# An antibody Fv against a glutaredoxin domain-containing protein

The target was a glutaredoxin domain-containing protein from unclassified Elusimicrobiota.

Target sequence: MKKVVIYALSTCLWCKKTKKYFEEHGVPYEALDYDKQDEKKQAEMMKEMRAAGCSGSFPFLKVGNSCIQGYDPEEFQKLLEGK

Starting Fv, numbered sequentially along each chain: VH: QVQLVQSGAEVKKPGSSVKVSCKASGYTFINYEISWVRQAPGQGLEYLGIIIVFSDETNYNEKFKGRVTITADKSTSTAYMELSSLRSEDTAVYYCARVSFTDDPDDPEAFVWGQGTMVTVSS VL: DVVMTQSPLSLPVTLGQPASISCRSSQSIDDGLGDTYLYWFQQRPGQSPRRLIYEISKRASGVPDRFSGSGSGTDFTLKISRVEAEDVGVYYCMQAKDYPFTFGQGTKLEIK

The predicted pose of the binder on its target:
């Protein structure tokens, strides 16, 4: 399983649901809450999100060299199936 | 202190539109969601929709889809709700609310409500 | 849509006595991992609603400990251990697990 990294807003319902999805399925993940980072880190996160080709909104999931934008259980299920 | 201040009461004719503003202060506006809820006279609360201010993504109650538009102006920390094709049944107090699902103990207010805006639709 | 049903809709209570308000959802609003998206709001006469209880049982800032919430799955309860005059108003439950957020019909608490 490729490492799952989630950029989130700590206040966001769909971000909370996304973290819970991976917890419920026993999938390890790393999460960074954008709203809890300093300005330098926030800028780095935004630059990375834009460069990945997904939209610049949360939740943003980085999986290997690809990304998933938003709460998308269909895409998450593909990760669990090894797609 | 977190505060949401809404625009003043409005009287509208059927078929017209209304746009209610909600000015936010005391927090980082783009980090929170703003929802809109209404209450007809003597009735309960009814959800209209929500905007994720950071991305401008919206979700609308299907009952109002097509007539409601929720927007935000990040430069003025102000959210807006516009309801079109007004009917007498749209007479209500309209509330904005800041929504948070954080577990952060330093952010104790998950829902903060504006003071409400009375919109009266009559011929 | 998740339907939220409150009972009773009208609740006359003697000062100093307990009050209990029931809220039932048409489907489960918990995530199975300890988070449940149930809120209680209090609306005093002529005022905006304010948050009373979040996540079933957590009191919002400034809410007296005579207010308590409980429940799970689809069945939830708000209790006031000793009703005071300032508790007059309408109480709403709300689910925020799924859009659209939905409210119960409201329970009007009055002093008899």
């Amino acid at each position: 399983m490729k490492k799952v990294v989630i950029y989130a807003l700590s206040t966001c319902l769909w971000c909370k649901k996304t973290k819970k999805y991976f917890e419920e399925h026993g999938v390890p993940y790393e999460a960074l809450d954008y709203d809890k980072q300093d300005e330098k880190k926030q800028a780095e996160m935004m630059k990375e999100m834009r460069a990945a080709g997904c939209s610049g909104s949360f939740p943003f999931l980085k999986v290997g060299n690809s990304c998933i934008q938003g709460y998308d259980p269909e895409e998450f299920q593909k990760l669990l199936e090894g797609k | 202190q977190v505060q949401l201040v809404q625009s003043g009461a409005e009287v509208k004719k059927p078929g017209s539109s209304v746009k209610v503003s909600c000015k936010a202060s005391g927090y980082t506006f783009i980090n929170y969601e703003i929802s809109w809820v209404r209450q007809a006279p003597g009735q309960g609360l009814e959800y209209l929709g929500i905007i994720i201010v950071f991305s401008d993504e919206t979700n609308y109650n299907e009952k109002f889809k097509g007539r409601v538009t929720i927007t935000a102006d990040k430069s003025t920390s102000t959210a807006y709700m516009e309801l079109s094709s007004l009917r007498s049944e749209d007479t209500a107090v309209y509330y904005c609310a800041r929504v948070s699902f954080t577990d952060d103990p330093d952010d104790p207010e998950a829902f903060v409500w504006g003071q409400g805006t009375m919109v009266t639709v009559s011929s | 849509d998740v339907v939220m049903t409150q009972s009773p809709l009208s609740l006359p209570v003697t000062l100093g006595q307990p009050a209990s308000i029931s809220c039932r959802s048409s489907q489960s609003i918990d995530d199975g991992l300890g988070d449940t998206y149930l809120y209680w709001f209090q609306q005093r006469p002529g005022q905006s609603p304010r948050r009373l209880i979040y996540e079933i049982s957590k009191r919002a800032s400034g809410v007296p400990d005579r207010f308590s919430g409980s429940g799970s799955g689809t069945d939830f309860t708000l209790k006031i251990s000793r009703v005071e005059a300032e508790d007059v108003g309408v109480y709403y439950c709300m689910q925020a697990k799924d859009y659209p957020f939905t409210f119960g019909q409201g329970t009007k608490l009055e002093i008899k």

Every structure and binding outcome here was predicted from a modeled, scored interface, not measured.

## CDR-H3 and the acidic light-chain residues

Design 1, heavy V99H in CDR-H3, was inferior by the score to the starting Fv, which remained the reference, the best design so far. Valine had grazed target T11, whereas histidine made no lasting contact. So small a loss hardly explained the result.

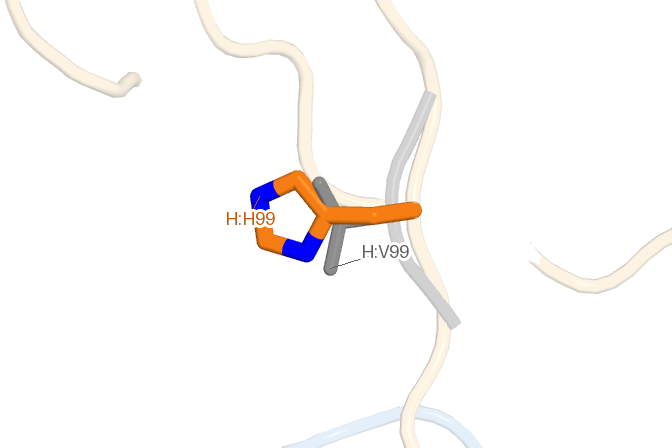
Heavy V99H, old side chain gray and new orange, with no target residue (blue in other close-ups) near enough to be drawn. Only one of the repeated predictions is pictured each time, with dashes for its possible hydrogen bonds; the discussion ignores those that don't recur across predictions.

Design 2 combined heavy F101I + light D35N + light D98P, and predicted affinity was far lower. Heavy F101 had made a backbone-to-backbone hydrogen bond with target T11 and lain against target C12 and L13. Light D35 had formed salt bridges with target K16 and K20, and light D98 with target K17. The variant could not be placed reliably on the target. Losing an aromatic ring and two complementary charges was a plausible cause, but no single replacement could be blamed.

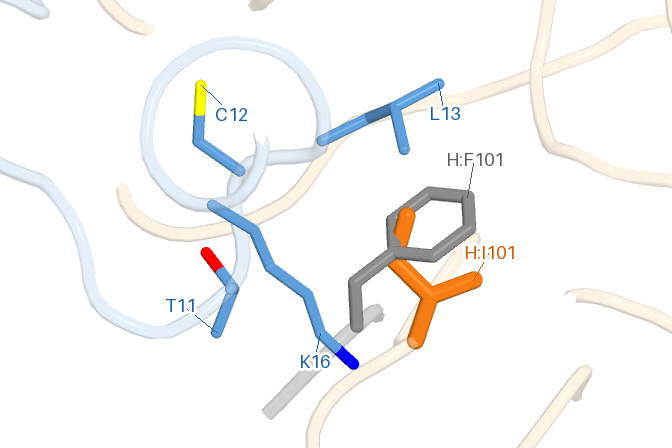
Heavy F101I, with the variant laid onto the earlier design's pose, beside target T11, C12, L13 and K16.

## CDR-H1 beside target Y34

In design 3, heavy N31F + heavy T102S was predicted to be beneficial and became the reference. Heavy residue 31 kept its backbone hydrogen bond to target T11 and its contact with target D35, while the new ring also reached target Y34. In CDR-H3, threonine had rested against target T11, and the smaller serine only brushed target S10 and T11. Aromatic packing offered an explanation, although the two replacements were not separated.

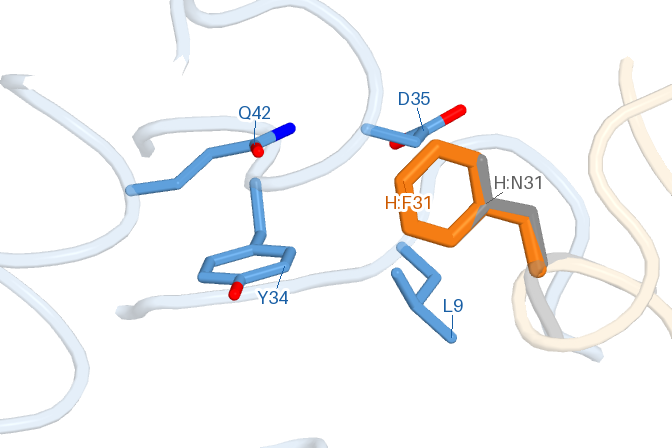
Heavy N31F with target L9, Y34, D35 and Q42.

Heavy F31Q, design 4, was far inferior to this reference by the score. Glutamine preserved the backbone bond to target T11 and the contact with target D35 but, like the original asparagine, missed target Y34. This suggested that the site rewarded a broad, nonpolar ring over an amide of either length.

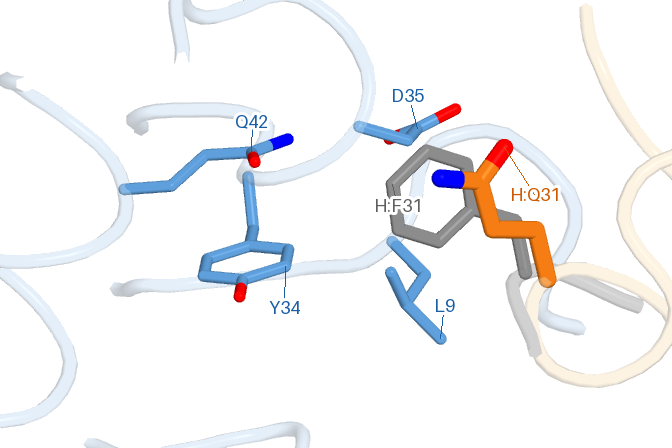
Heavy F31Q beside target L9, Y34, D35 and Q42.

## CDR-L1 along the lysine-rich helix

Design 5, light L33Y + light D35L, was predicted to be neutral and was not kept. Tyrosine retained leucine's contacts with target K20, Y21 and E24 and added target H25. Light residue 35 gave up its salt bridge to target K20 and packed against both K16 and K20, while the heavy F101 backbone gained a hydrogen bond to target K16. The wider footprint brought no net advantage.

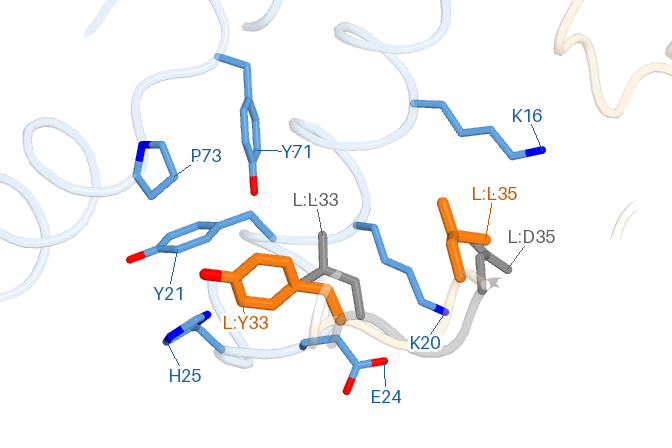
Light L33Y + light D35L among target residues including K16, K20, Y21, E24 and H25.

With light D31T, design 6, predicted affinity was essentially unchanged, and the reference stood. Neither aspartate nor threonine touched the target persistently in these models, which was consistent with the indifference.

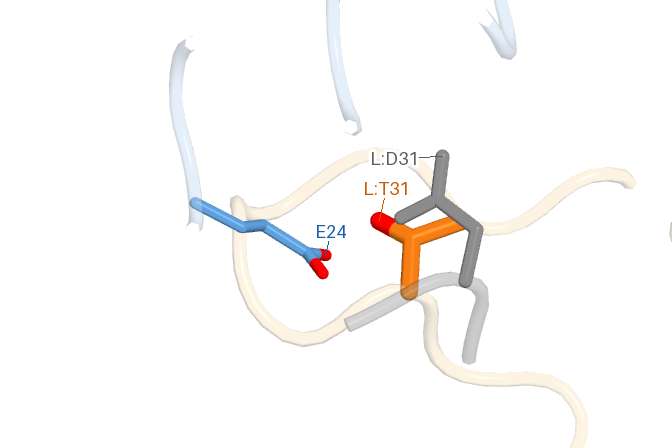
Light D31T near target E24, with the old binder laid onto the new pose.

## Around target T11 and W14

Design 7, heavy S100H, was predicted to be strongly deleterious. Both side chains at this CDR-H3 position lay against target T11, so the contacts did not explain the drop. The imidazole may have been too bulky for a space that suited serine.

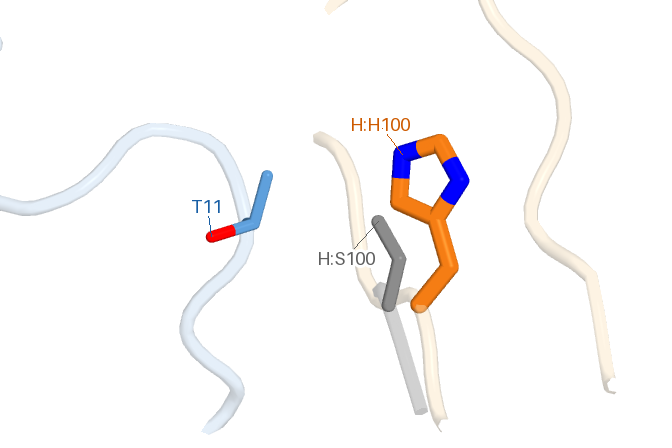
Heavy S100H next to target T11.

Heavy Y32T + light E55Q + light Y99L gave design 8 a much lower predicted affinity than the reference. The heavy tyrosine's packing against target T11 dwindled to a glancing touch. In CDR-L2, neutral glutamine lost glutamate's salt bridge to target K16, while in CDR-L3 leucine still met target W14. A new backbone hydrogen bond from light L33 to target K20 evidently did not compensate, and each replacement's share of the loss remained unknown.

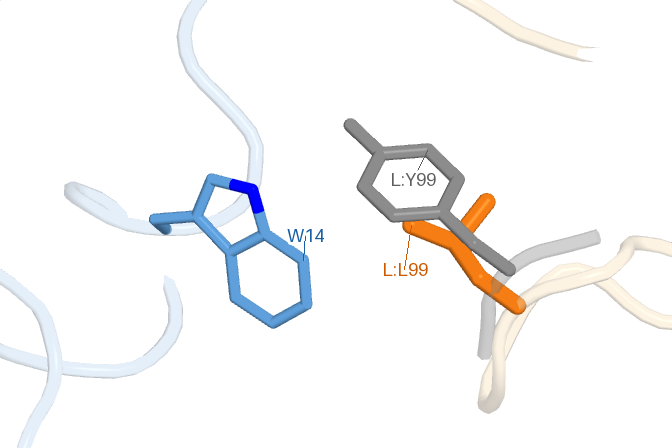
Light Y99L next to target W14.

Design 9 carried heavy F31R + light A96L + light Y99T and was far inferior by the score. In the reference, heavy F31 had engaged target T11, Y34 and D35, light A96 had grazed target L13, and light Y99 had leaned on target W14. The variant had no dependable modeled pose. Removing two aromatic contacts, or crowding target L13, might have been responsible.

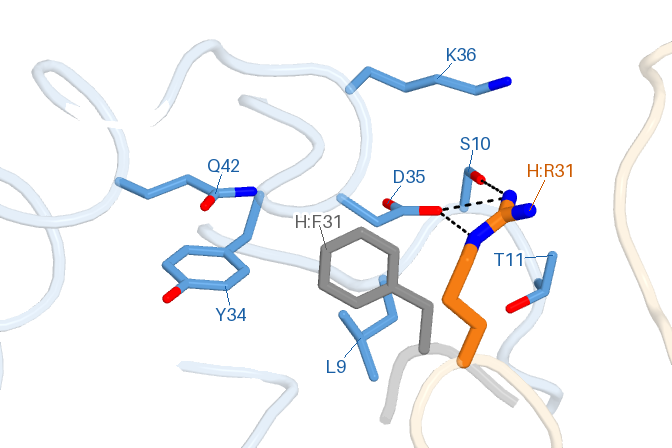
Heavy F31R with target residues including T11, Y34, D35 and K36.

## The lysine side chains and the T11 loop

Design 10, light D35L alone, was superior by the score and became the reference. Aspartate had touched target K20 and paired with its charge. Leucine instead lay against target K16, K17 and K20, and the heavy F101 backbone again gained a hydrogen bond to target K16. Lysine carries its charge on a long hydrocarbon stem, and these stems probably offered leucine a nonpolar patch. By comparison, light L33Y appeared to have cancelled this benefit in design 5.

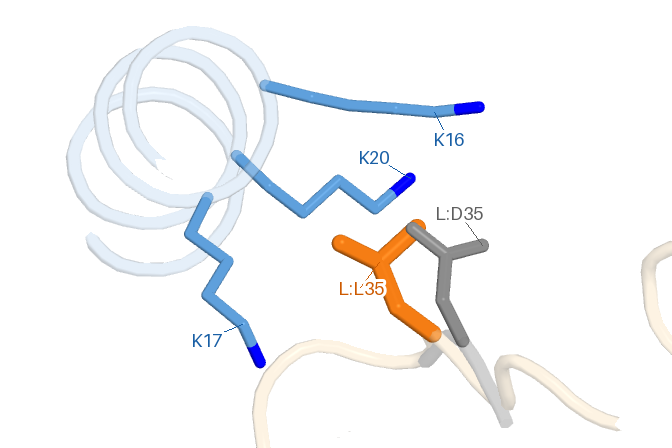
Light D35L with target K16, K17 and K20.

For design 11, heavy Y32D, predicted affinity was far lower. Tyrosine's contact with target T11 disappeared, although neighboring heavy F31 picked up target L9. A short, charged side chain presumably could not cover the surface that the ring had, which also fitted the weakened contact of threonine in design 8.

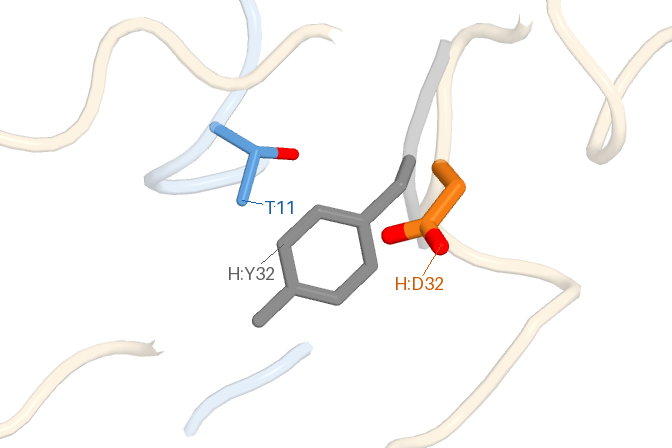
Heavy Y32D near target T11.

Design 12, heavy D107E + light T36N + light K97L, was predicted to be beneficial, and all three replacements entered the reference. Heavy residue 107 lost a faint contact with target T11, and light residue 36 had no stable contact before or after. Light residue 97 kept its backbone hydrogen bond to target K17. These contacts left the gain unexplained, though removing a positive charge near the target's lysines may have eased repulsion.

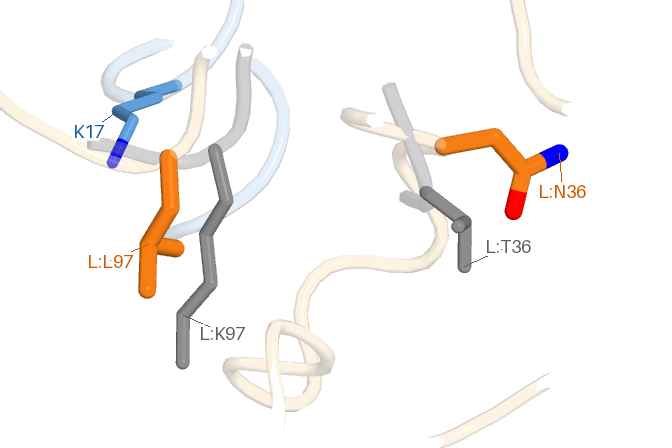
Light K97L + light T36N with target K17.

## CDR-H2, CDR-H3 and CDR-L3

Heavy I52E left design 13 level with the reference by the score and was not retained. Isoleucine at this CDR-H2 position had made no persistent contact, and glutamate only skimmed target L9, S57 and F58. Heavy E57 also came to rest on target S57, without net benefit.

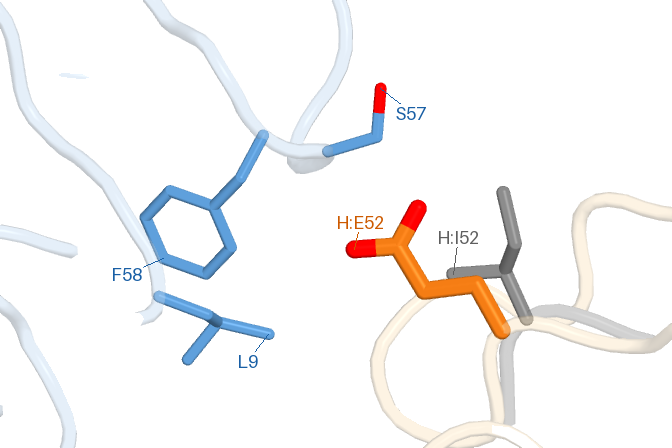
Heavy I52E with target L9, S57 and F58.

In design 14, heavy S102Y + heavy D104Q was predicted to be deleterious. Tyrosine met target T11, as serine did in the reference, but glutamine lost the salt bridge to target K36. Heavy S100 also lost its packing against target T11, and heavy F101 its bond to target K16. The missing charge, the added bulk or both may have shifted CDR-H3.

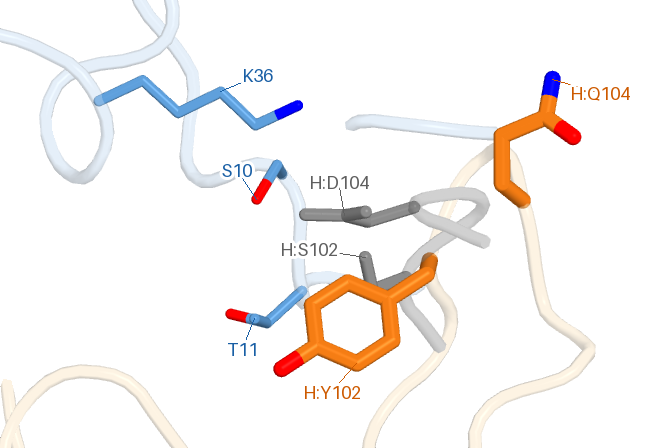
Heavy S102Y + heavy D104Q with target S10, T11 and K36.

Design 15, heavy I52E + heavy E109G + light P100L, had higher predicted affinity and became the reference. None of the old residues had held a steady target contact, and of the new ones only heavy E52 even grazed the target, at W14. Light Y99, however, exchanged a hydrogen bond to target W14 for one to the backbone of target L13 and packed against that leucine, which light F101 no longer did. Because heavy I52E had been neutral alone, the gain probably required at least one of its companions, perhaps through a change in loop shape.

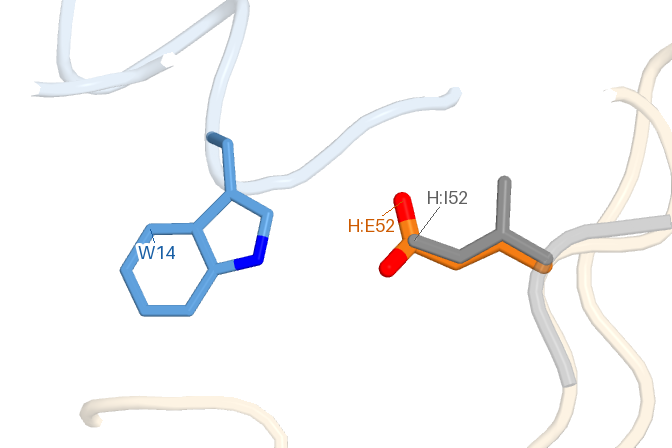
Heavy I52E near target W14.

Heavy S100Y + heavy F101L + light L97I, design 16, was inferior by the score. Tyrosine lost serine's contact with target T11. Leucine kept the backbone bond to target K16, but neither the bond to target T11 nor the packing against target L13. Heavy S102 also left target T11. Light residue 97 still bonded to target K17, as light Y37 now did, and heavy F31 reached target L9. The loosening of CDR-H3 seemed to outweigh these additions.

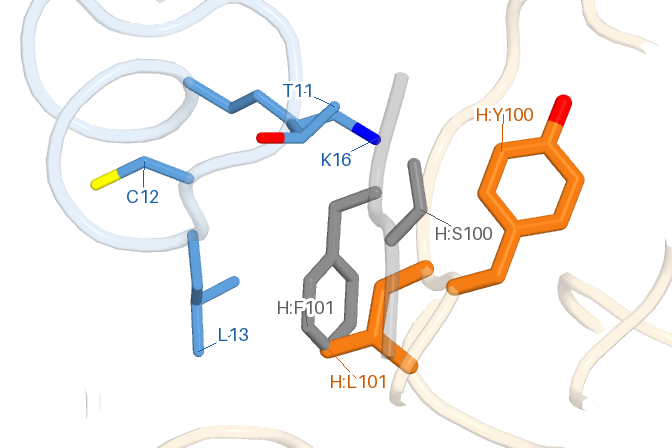
Heavy F101L + heavy S100Y with target T11, C12, L13 and K16.

## The whole interface

Design 15 was the best overall, far superior to the start by the score and with a confidently modeled interface. It carried heavy N31F + I52E + T102S + D107E + E109G and light D35L + T36N + K97L + P100L.

Final sequence: VH: QVQLVQSGAEVKKPGSSVKVSCKASGYTFIFYEISWVRQAPGQGLEYLGIIEVFSDETNYNEKFKGRVTITADKSTSTAYMELSSLRSEDTAVYYCARVSFSDDPDEPGAFVWGQGTMVTVSS VL: DVVMTQSPLSLPVTLGQPASISCRSSQSIDDGLGLNYLYWFQQRPGQSPRRLIYEISKRASGVPDRFSGSGSGTDFTLKISRVEAEDVGVYYCMQALDYLFTFGQGTKLEIK

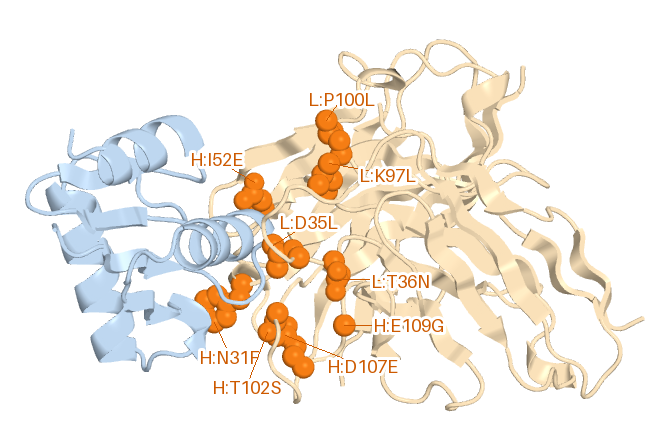
The final complex, with the target pale blue, the binder pale orange and side chains that differ from the start as orange spheres.

On the heavy chain, the predictions favored aromatic rings: F31 against target Y34, Y32 against target T11, and F101 against target L13, with its backbone bonded to target T11 and K16. Heavy F54, never varied, covered target Y34, M46 and F58. A small serine suited heavy position 100.

On the light chain, they favored leucines at 33 and 35 along the target's lysine stems, and Y99 against target L13 and W14. Acidic residues met the lysine charges in the final model: heavy D103 and light E55 at target K16, heavy D104 at target K36, and light D31, earlier replaceable, at target K17.

The clearest things to avoid were glutamine at heavy 31, aspartate at heavy 32 and histidine at heavy 99 or 100. Replacing heavy F101 or light Y99, or neutralizing heavy D104 or light E55, was also disfavored, although that evidence came only from combined replacements.